Target, a DUF167 domain-containing protein from Thermithiobacillus: MSQAAPAPYRWVAGDLILSVHVQPGAKRTQVAGLHAGAVKIRLQARPVEGAANAALIAFLAEQFGLPRKAVQILQGESSREKRLRLRTPAPERVAAVLQSWVLQA

Starting binder, a nanobody (VHH) numbered sequentially along its chain: QVQLQESGGGLVQPGGSLRLSCAASGDVDSIFLSGWYRQSPGKQRELVATISRDGIAFHVYSVKGRFTISRENAKNAWYLQMNSLKPEDTGVYYCHAILIRLSESWGQGTQVTVSS

Backbone model:
């Protein structure tokens, strides 16, 4: 077993796997760097599970140009630490989004 | 830390070819996505092509069929073969890497000029 933290994003068979740390209750949704090896995302959503998860899914779908059904929480539904699967995002969109996140973070 | 160095730019006539090279050094295992960008005069820097560590390539529409990105894992390098060059391909070309720690690295840029 590896003791190293996984990368905050990785490819799996054309899908993008993201590890995120969510901070609900923000004035606007934004990526704010890394938190313990996960992408830190401040969410404009009430700090209740259903609203935060819906806002996160909507944000990621919009960023990566995907329908919301293509963004699935794999792990951490009730946690601020989440792992998500983004199904088949276009590689050029992934490049643009990650570059934007690097610049905004 | 990853350092990137481009080479291969220059002046060519329309229809000519150039091959750009990007050499990566440092923590090269942290590279998630490799690419080439360009900046034409008066325009914003734009994506040209990307390639993953597994060799999955993408080219933007304006260069598809004329440019080919490739990588050489043993040398920690990737390349842009540029064929059938047009004046509108003129610009500064930058190699680029997105790293697994939500960071990026850029080369210094190499000038490509396509002029008769």
């Amino acid at each position: 077993m590896s003791q190293a933290a996984p990368a905050p994003y990785r490819w799996v068979a054309g899908d993008l796997i993201l590890s995120v740390h969510v901070q609900p209750g923000a004035k606007r949704t934004q990526v704010a760097g890394l938190h313990a090896g996960a992408v830190k995302i401040r969410l404009q959503a009430r700090p209740v599970e259903g609203a935060a998860n819906a806002a996160l899914i909507a944000f990621l779908a919009e960023q990566f140009g995907l329908p919301r059904k293509a963004v699935q929480i794999l792990q951490g539904e009730s946690s601020r630490e989440k792992r998500l699967r983004l199904r088949t995002p276009a590689p050029e969109r992934v490049a643009a989004v990650l570059q934007s996140w690097v610049l905004q973070a | 830390q990853v350092q990137l160095q481009e080479s291969g730019g220059g002046l060519v006539q329309p229809g000519g070819s150039l091959r750009l090279s990007c050499a990566a050094s440092g923590d090269v295992d942290s590279i998630f996505l490799s690419g080439w960008y360009r900046q034409s005069p008066g325009k914003q820097r734009e994506l040209v092509a990307t390639i993953s560590r597994d060799g999955i390539a993408f080219h933007v529409y304006s260069v598809k069929g004329r440019f080919t990105i490739s990588r050489e894992n043993a040398k920690n390098a990737w390349y842009l073969q540029m064929n059938s060059l047009k004046p509108e391909d003129t610009g500064v070309y930058y190699c680029h890497a997105i790293l697994i720690r939500l960071s990026e690295s850029w080369g210094q840029g190499t000038q490509v000029t396509v002029s008769s």

The site on the target includes a strand bearing Tyr9, Arg10 and Trp11, further strand residues Gly33 and Leu34, and a helical surface running from Pro91 to Val102. The nanobody meets it with its three binding loops, CDR1, CDR2 and CDR3, and part of its framework. All structures and binding effects here are computed estimates that await experimental confirmation.

Every substitution is in the binder. Each variant is compared with the parent sequence, meaning the best design up to that point.

## Variant 1

Problem: What happens in CDR3 with phenylalanine in place of Ile100 and valine in place of Arg101?

Solution: Predicted affinity rises, and this becomes the parent sequence. Ile100 lies against target Ala7, whereas the larger phenylalanine also reaches target Tyr9. Position 101 only grazes the target with either residue. The added aromatic contact may help, though neither substitution is tested alone.

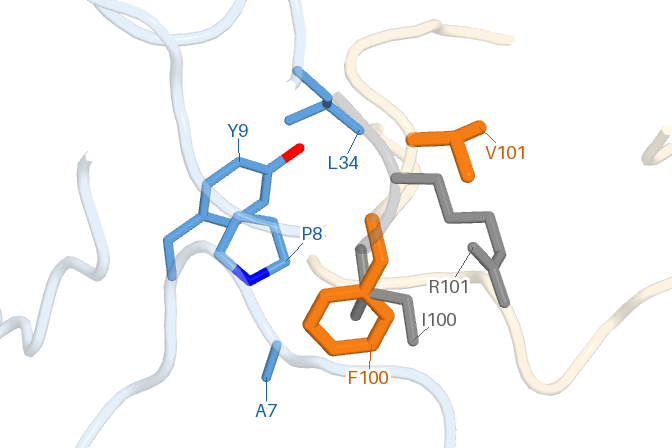
Phe100 and Val101 near target Ala7, Pro8, Tyr9 and Leu34, with old side chains gray, new ones orange and target residues blue. Dashes in these pictures mark polar contacts in a single prediction; only those that persist from model to model count as bonds in the text.

## Variant 2

Problem: How does serine in place of Leu99, in CDR3, affect binding?

Solution: Predicted affinity falls sharply, and no reliable pose emerges. Leu99 hydrogen-bonds to target Tyr9 through its backbone, which serine could also do, so the contacts leave this unexplained. The leucine side chain may support the loop's shape.

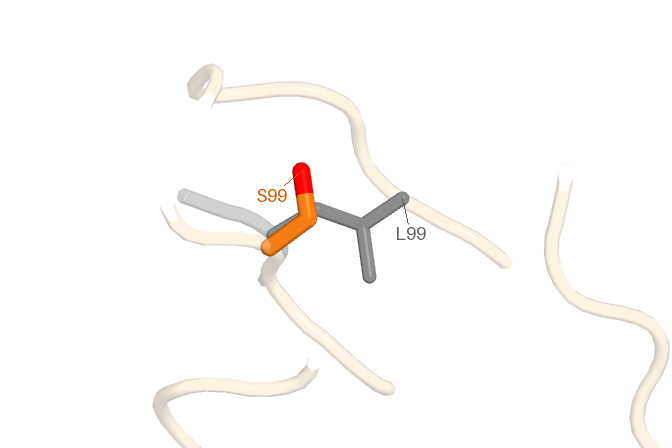
Serine in place of Leu99, laid onto the parent pose, with no target residue close enough to draw.

## Variant 3

Problem: What follows from tyrosine in place of Phe32 in CDR1, with threonine in place of Ile98 and proline in place of Glu104 in CDR3?

Solution: Predicted affinity is far lower, with no dependable pose. In the parent, Phe32 nestles among target Tyr9, Arg10, Trp11 and Leu98, Ile98 covers target Ala95 and Leu98, and Glu104 hydrogen-bonds to target Gln99. Adding hydroxyls to hydrophobic contacts could be costly, as could losing that bond.

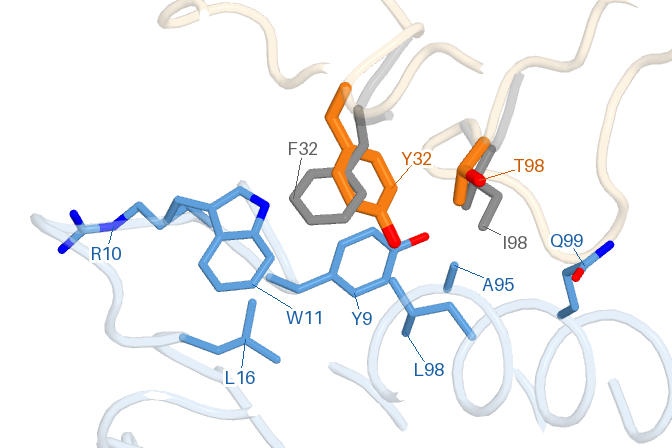
Tyr32 and Thr98 laid onto the parent pose, near target Tyr9, Trp11, Ala95 and Leu98.

## Variant 4

Problem: Consider asparagine in place of Ser52 in CDR2, glutamine in place of Phe100 and serine in place of Glu104. What results?

Solution: Predicted affinity rises, giving a new parent sequence. Asn52 rests on target Trp11, which serine only brushes. Gln100 gives up target Ala7 but keeps Tyr9 and hydrogen-bonds to its backbone, something a phenyl ring cannot do. Ser104 preserves the bond to target Gln99 and the contact with Val102.

Elsewhere, binder His96 replaces Tyr37 as a partner for target Gln99, Phe32 reaches target Leu16, and Ile98 reaches target Tyr9. Any of these changes may contribute.

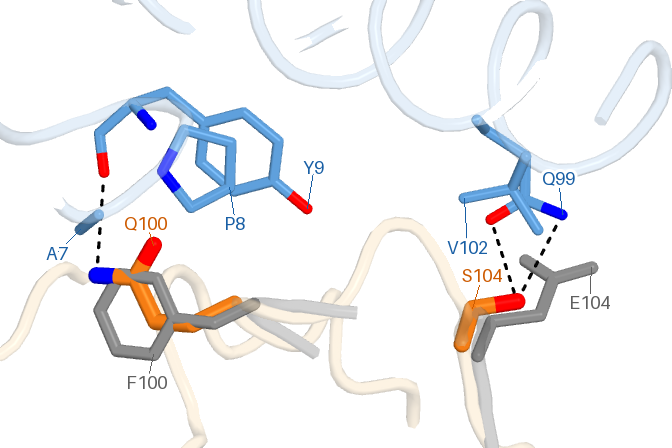
Gln100 and Ser104 with target Ala7, Pro8, Tyr9, Gln99 and Val102.

## Variant 5

Problem: What is the effect of asparagine in place of Leu102, in CDR3?

Solution: Predicted affinity falls steeply, and the pose becomes uncertain. Leu102 sits among target Tyr9, Gly33, Leu34, Trp101, Val102 and Ala105. Asparagine is similar in size but polar, and probably suits this largely hydrophobic pocket poorly.

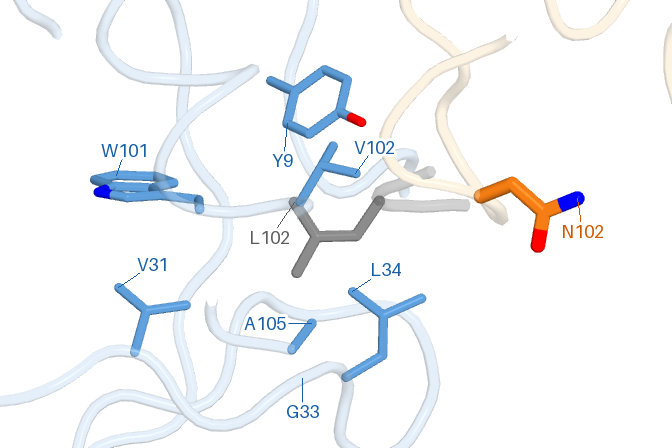
Asn102 laid onto the parent pose, among target Tyr9, Gly33, Leu34, Trp101 and Val102.

## Variant 6

Problem: How does the binder fare with leucine in place of Phe32, aspartate in place of Leu33 in CDR1, and tyrosine in place of Leu102?

Solution: Predicted affinity is much lower, and no convincing pose is found. Leucine removes the ring beside target Trp11, aspartate puts a charge where Leu33 meets target Ala95, and tyrosine may overfill the pocket by target Leu34. Their separate effects are unknown.

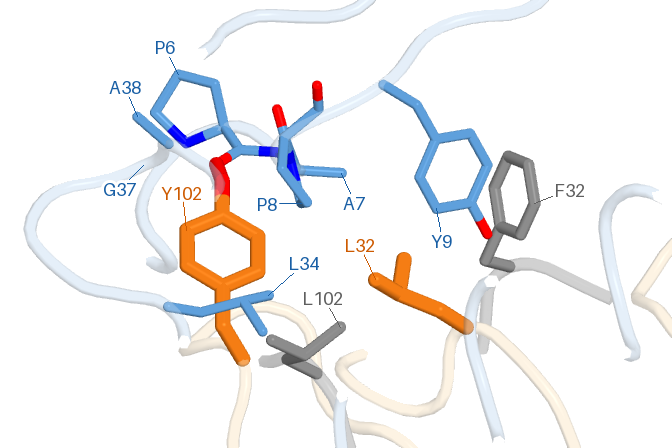
Tyr102 and Leu32, shown with target Pro6, Ala7, Pro8, Tyr9 and Leu34.

## Variant 7

Problem: What comes of aspartate in place of Asn52 and methionine in place of Ser104?

Solution: Predicted affinity falls a long way, and the pose shifts. Asp52 hydrogen-bonds to target Trp11 and touches Tyr9, while Met104 lies on target Val102 and Leu103 without serine's bond to Gln99. Binder Asp29 and Tyr37 gain hydrogen bonds, but Phe32 loses target Arg10, Trp11 and Leu16. The new bonds apparently cannot repay the lost packing.

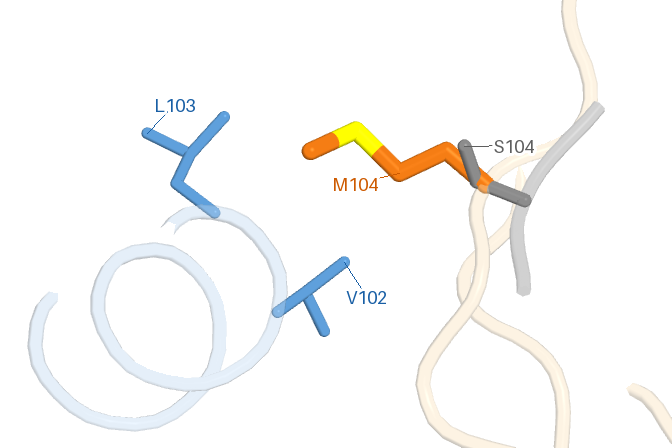
Met104 beside target Val102 and Leu103, with the parent binder laid onto the new pose.

## Variant 8

Problem: What does valine in place of Phe32 do on its own?

Solution: Predicted affinity falls sharply, leaving no trustworthy pose. Phe32 spans target Tyr9, Arg10, Trp11, Leu16 and Leu98. Valine is hydrophobic too, but probably too short to bridge them, which suggests that size and shape matter here.

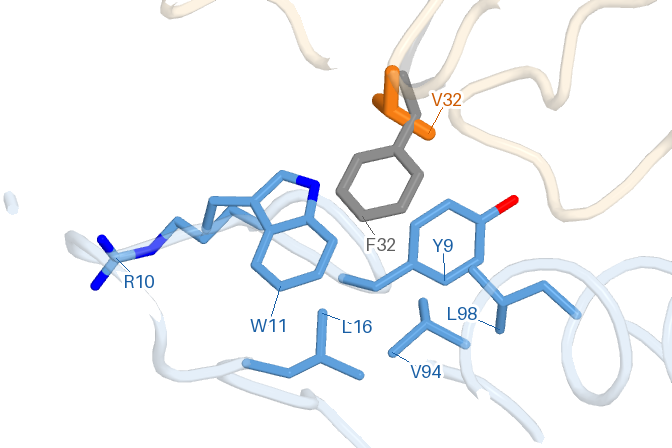
Val32 laid onto the parent pose, facing target Tyr9, Arg10, Trp11, Leu16 and Leu98.

## Variant 9

Problem: What happens with tyrosine in place of Phe32 and, in CDR3, leucine in place of both His96 and Gln100?

Solution: Predicted affinity is far lower, and the binder cannot be placed reliably. Leucine side chains cannot reproduce the hydrogen bonds from His96 to target Gln99 or from Gln100 to the backbone of target Tyr9. Tyrosine's hydroxyl may also crowd the space around position 32.

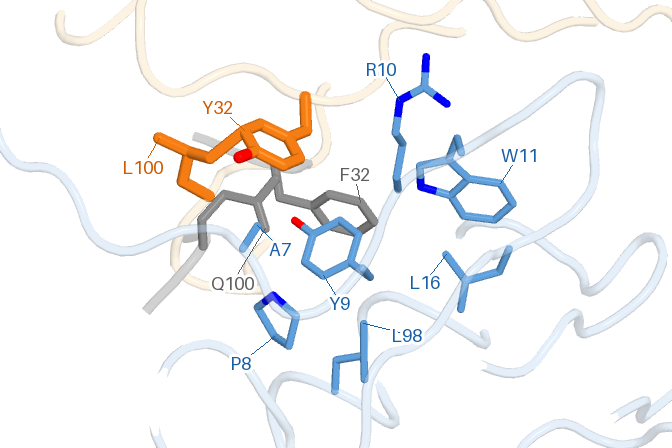
Tyr32 and Leu100 near target Ala7, Tyr9, Trp11, Leu16 and Leu98.

## Variant 10

Problem: Take alanine in place of Leu33, asparagine in place of Gln100 and threonine in place of Ser104. How does binding respond?

Solution: Predicted affinity falls. Ala33 loses the contact with target Ala95. The shorter Asn100 touches target Ala7 instead of bonding to Tyr9, and Thr104 keeps target Val102 but loses the bond to Gln99. Even modest changes in side-chain length or branching seem able to loosen this interface.

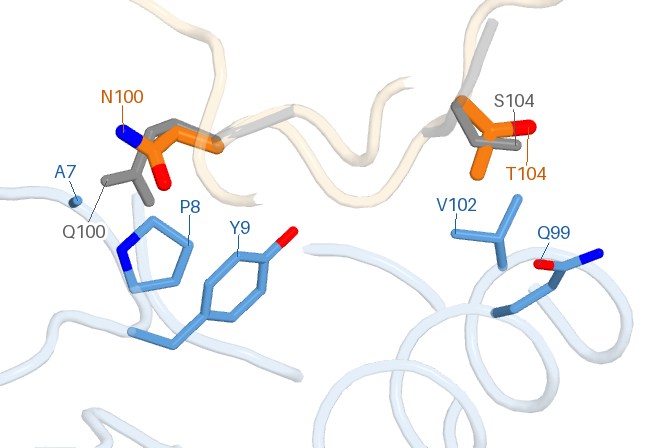
Asn100 and Thr104 with target Ala7, Pro8, Tyr9, Gln99 and Val102.

## Variant 11

Problem: What follows from leucine in place of Phe32, glutamine in place of Ile98 and methionine in place of Leu99?

Solution: Predicted affinity falls heavily, with no credible pose. Position 32 loses its ring, and a polar amide replaces the isoleucine that meets target Tyr9, Ala95 and Leu98. Methionine might also support CDR3 differently. No single substitution can be blamed.

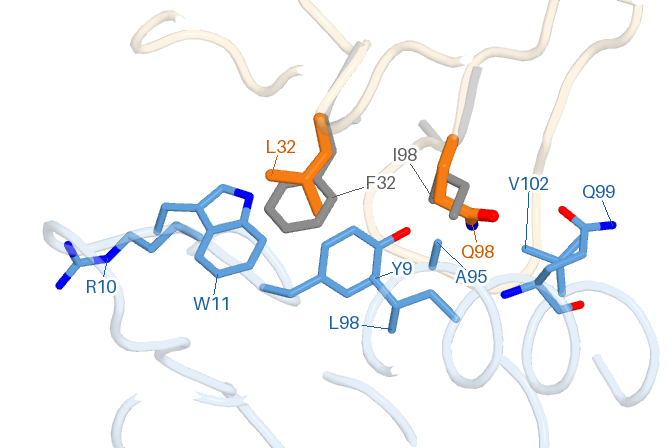
Leu32 and Gln98 laid onto the parent pose, near target Tyr9, Trp11, Ala95 and Leu98.

## Variant 12

Problem: What is the result of glutamate in place of Gln100 and asparagine in place of Ser104?

Solution: Predicted affinity is much lower. Asn104 retains serine's contacts with target Gln99 and Val102, whereas Glu100 loses target Tyr9 and touches only Ala7. Charged glutamate lacks glutamine's hydrogen-bond donor, making position 100 the likelier cause, although it is not isolated.

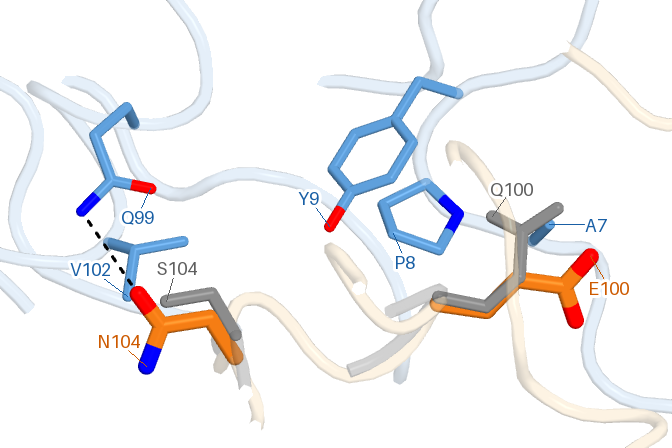
Glu100 and Asn104 with target Ala7, Pro8, Tyr9, Gln99 and Val102.

## Variant 13

Problem: In CDR1, what happens with phenylalanine in place of Asp29 and methionine in place of Ser34?

Solution: Predicted affinity is essentially unchanged, and the parent sequence stays. Neither position holds a steady contact before or after, so the added hydrophobic surface apparently finds no partner on the target. Binder His96 gains packing against target Gln99, without evident benefit.

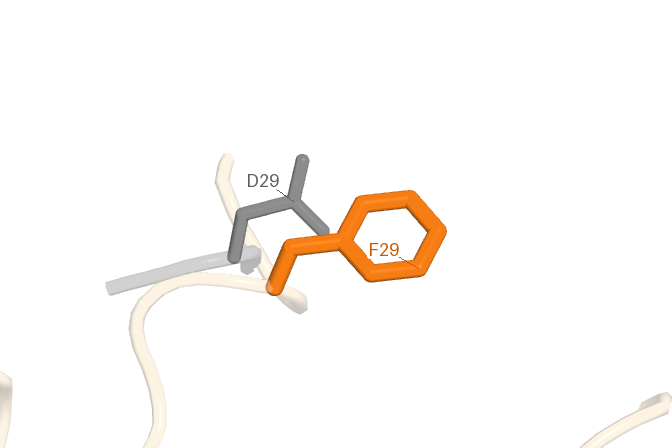
Phenylalanine in place of Asp29, with no target residue close enough to draw.

## Variant 14

Problem: How does proline in place of Ile98 affect binding?

Solution: Predicted affinity falls steeply, and no clear pose remains. Ile98 lies against target Tyr9, Ala95 and Leu98. Proline has less reach, restricts the backbone and removes its amide hydrogen, so it may disturb both this packing and the shape of CDR3.

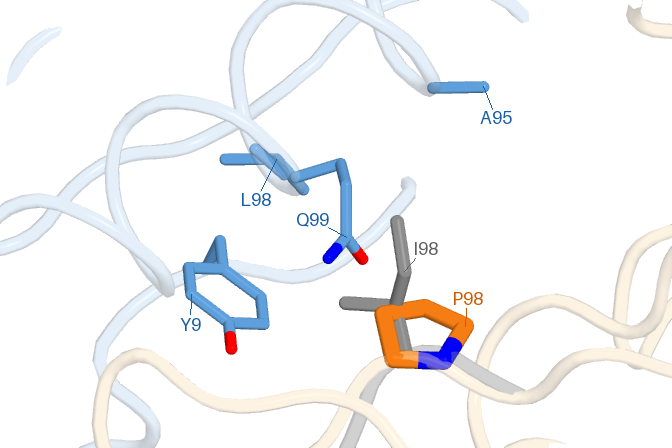
Pro98 laid onto the parent pose, near target Tyr9, Ala95, Leu98 and Gln99.

## Variant 15

Problem: What is the effect of isoleucine in place of Leu33?

Solution: Predicted affinity is higher, and the substitution is carried forward. Both isomers contact target Ala95, so the contacts alone do not explain the gain. Isoleucine branches closer to the backbone and may fit the helix more snugly or steady CDR1.

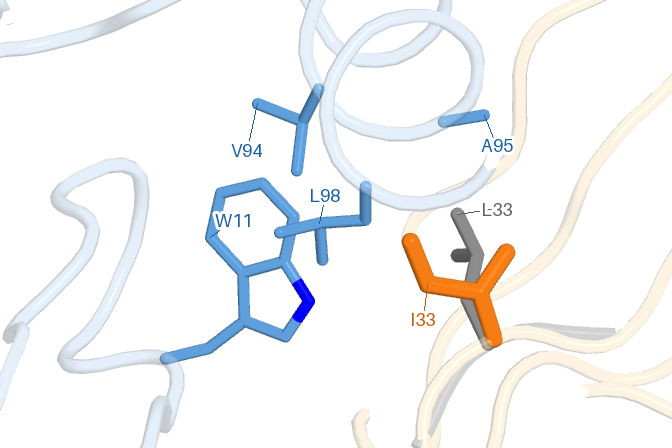
Ile33 near target Trp11, Val94, Ala95 and Leu98.

## Variant 16

Problem: What comes of arginine in place of Asp54 and leucine in place of Phe58, both in CDR2, with proline in place of Ser104?

Solution: Predicted affinity is far lower, and the pose is unresolved. Asp54 only skims target Trp11, but Phe58 rests on target Glu92 and Ser104 bonds to target Gln99. Losing the ring, losing the hydroxyl or reversing the charge could each contribute.

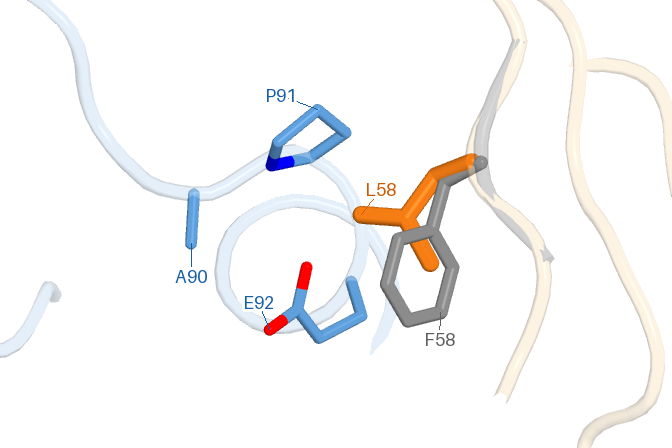
Leu58 laid onto the parent pose, beside target Ala90, Pro91 and Glu92.

## Variant 17

Problem: What happens with methionine in place of Ser34 and, in CDR2, threonine in place of Ala57?

Solution: Predicted affinity rises, and both substitutions enter the parent sequence. Neither position steadily touches the target before or after, though His96 gains packing on target Gln99 and Gln100 on target Ala7. The effect may be indirect, through loop support. Met34 brings no gain alongside Phe29 in variant 13, so its own share is unclear.

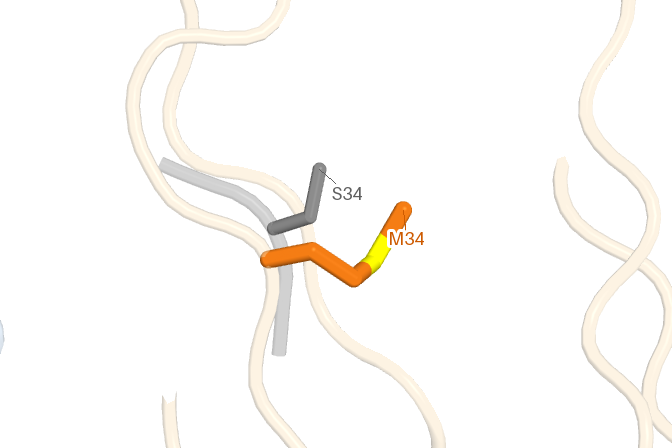
Methionine in place of Ser34, with no target residue close enough to draw.

## Variant 18

Problem: How does the binder fare with tryptophan in place of both Phe32 and Ile98, and aspartate in place of Arg53 in CDR2?

Solution: Predicted affinity falls sharply, with no reliable pose. Phe32 and Ile98 both already touch target Leu98, so two bulky indoles may overcrowd that region. Arg53 has only a glancing contact with target Trp11, but its charge reversal cannot be excluded as a cause.

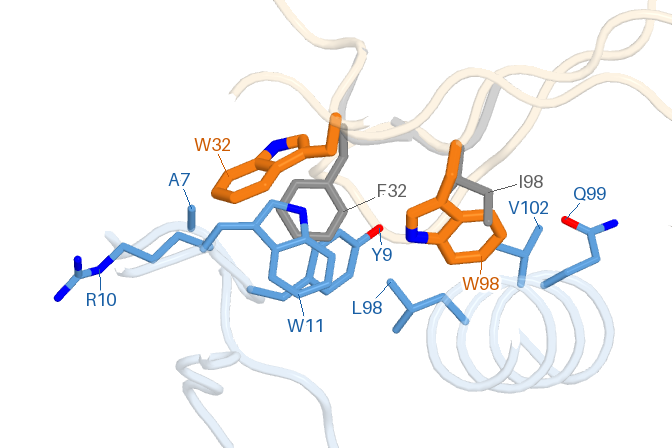
Trp32 and Trp98 laid onto the parent pose, near target Tyr9, Trp11, Leu98 and Gln99.

## The resulting design

The best design overall is variant 17: QVQLQESGGGLVQPGGSLRLSCAASGDVDSIFIMGWYRQSPGKQRELVATINRDGITFHVYSVKGRFTISRENAKNAWYLQMNSLKPEDTGVYYCHAILQVLSSSWGQGTQVTVSS

It carries Ile33, Met34, Asn52, Thr57, Gln100, Val101 and Ser104. Its predicted affinity is far higher than the starting binder's, and its interface is modelled with confidence.

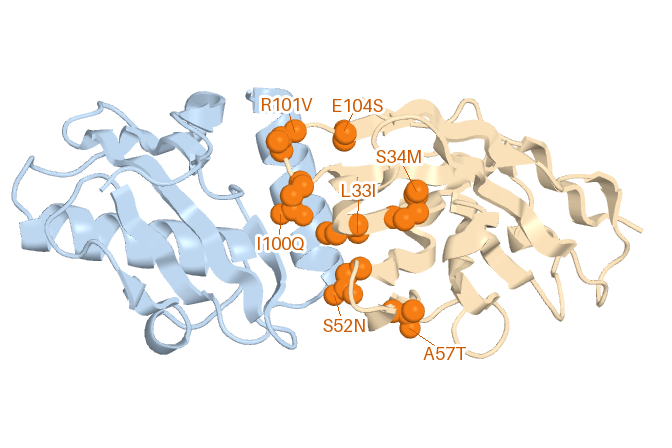
The final complex, with the target pale blue, the binder pale orange and side chains that differ from the start as orange spheres.

The predictions favor a closely fitted hydrophobic core. Binder Phe32 bridges the target's Tyr9–Trp11 strand and Leu98, Ile98 covers the target helix, and Leu102 fills the pocket by target Leu34 and Trp101. Isoleucine is preferred at binder position 33, where it finally touches target Trp11, Val94 and Ala95. Binder Leu47 and Phe58 rest on target Glu92, and Leu99 seems to matter for loop shape.

Around that core, the predictions favor neutral polar side chains: binder Gln100 bonding to the backbone of target Tyr9, His96 and Ser104 bonding to target Gln99, and Asn52 against target Trp11. The CDR3 backbone at positions 99 and 101 also bonds to target Tyr9.

Single substitutions argue against shrinking Phe32, making Leu99 or Leu102 polar, or placing proline at 98. Combined substitutions suggest, less firmly, avoiding larger rings at 32, 98 and 102, acidic residues at 33, 52 and 100, and side chains at 104 that give up the bond to target Gln99.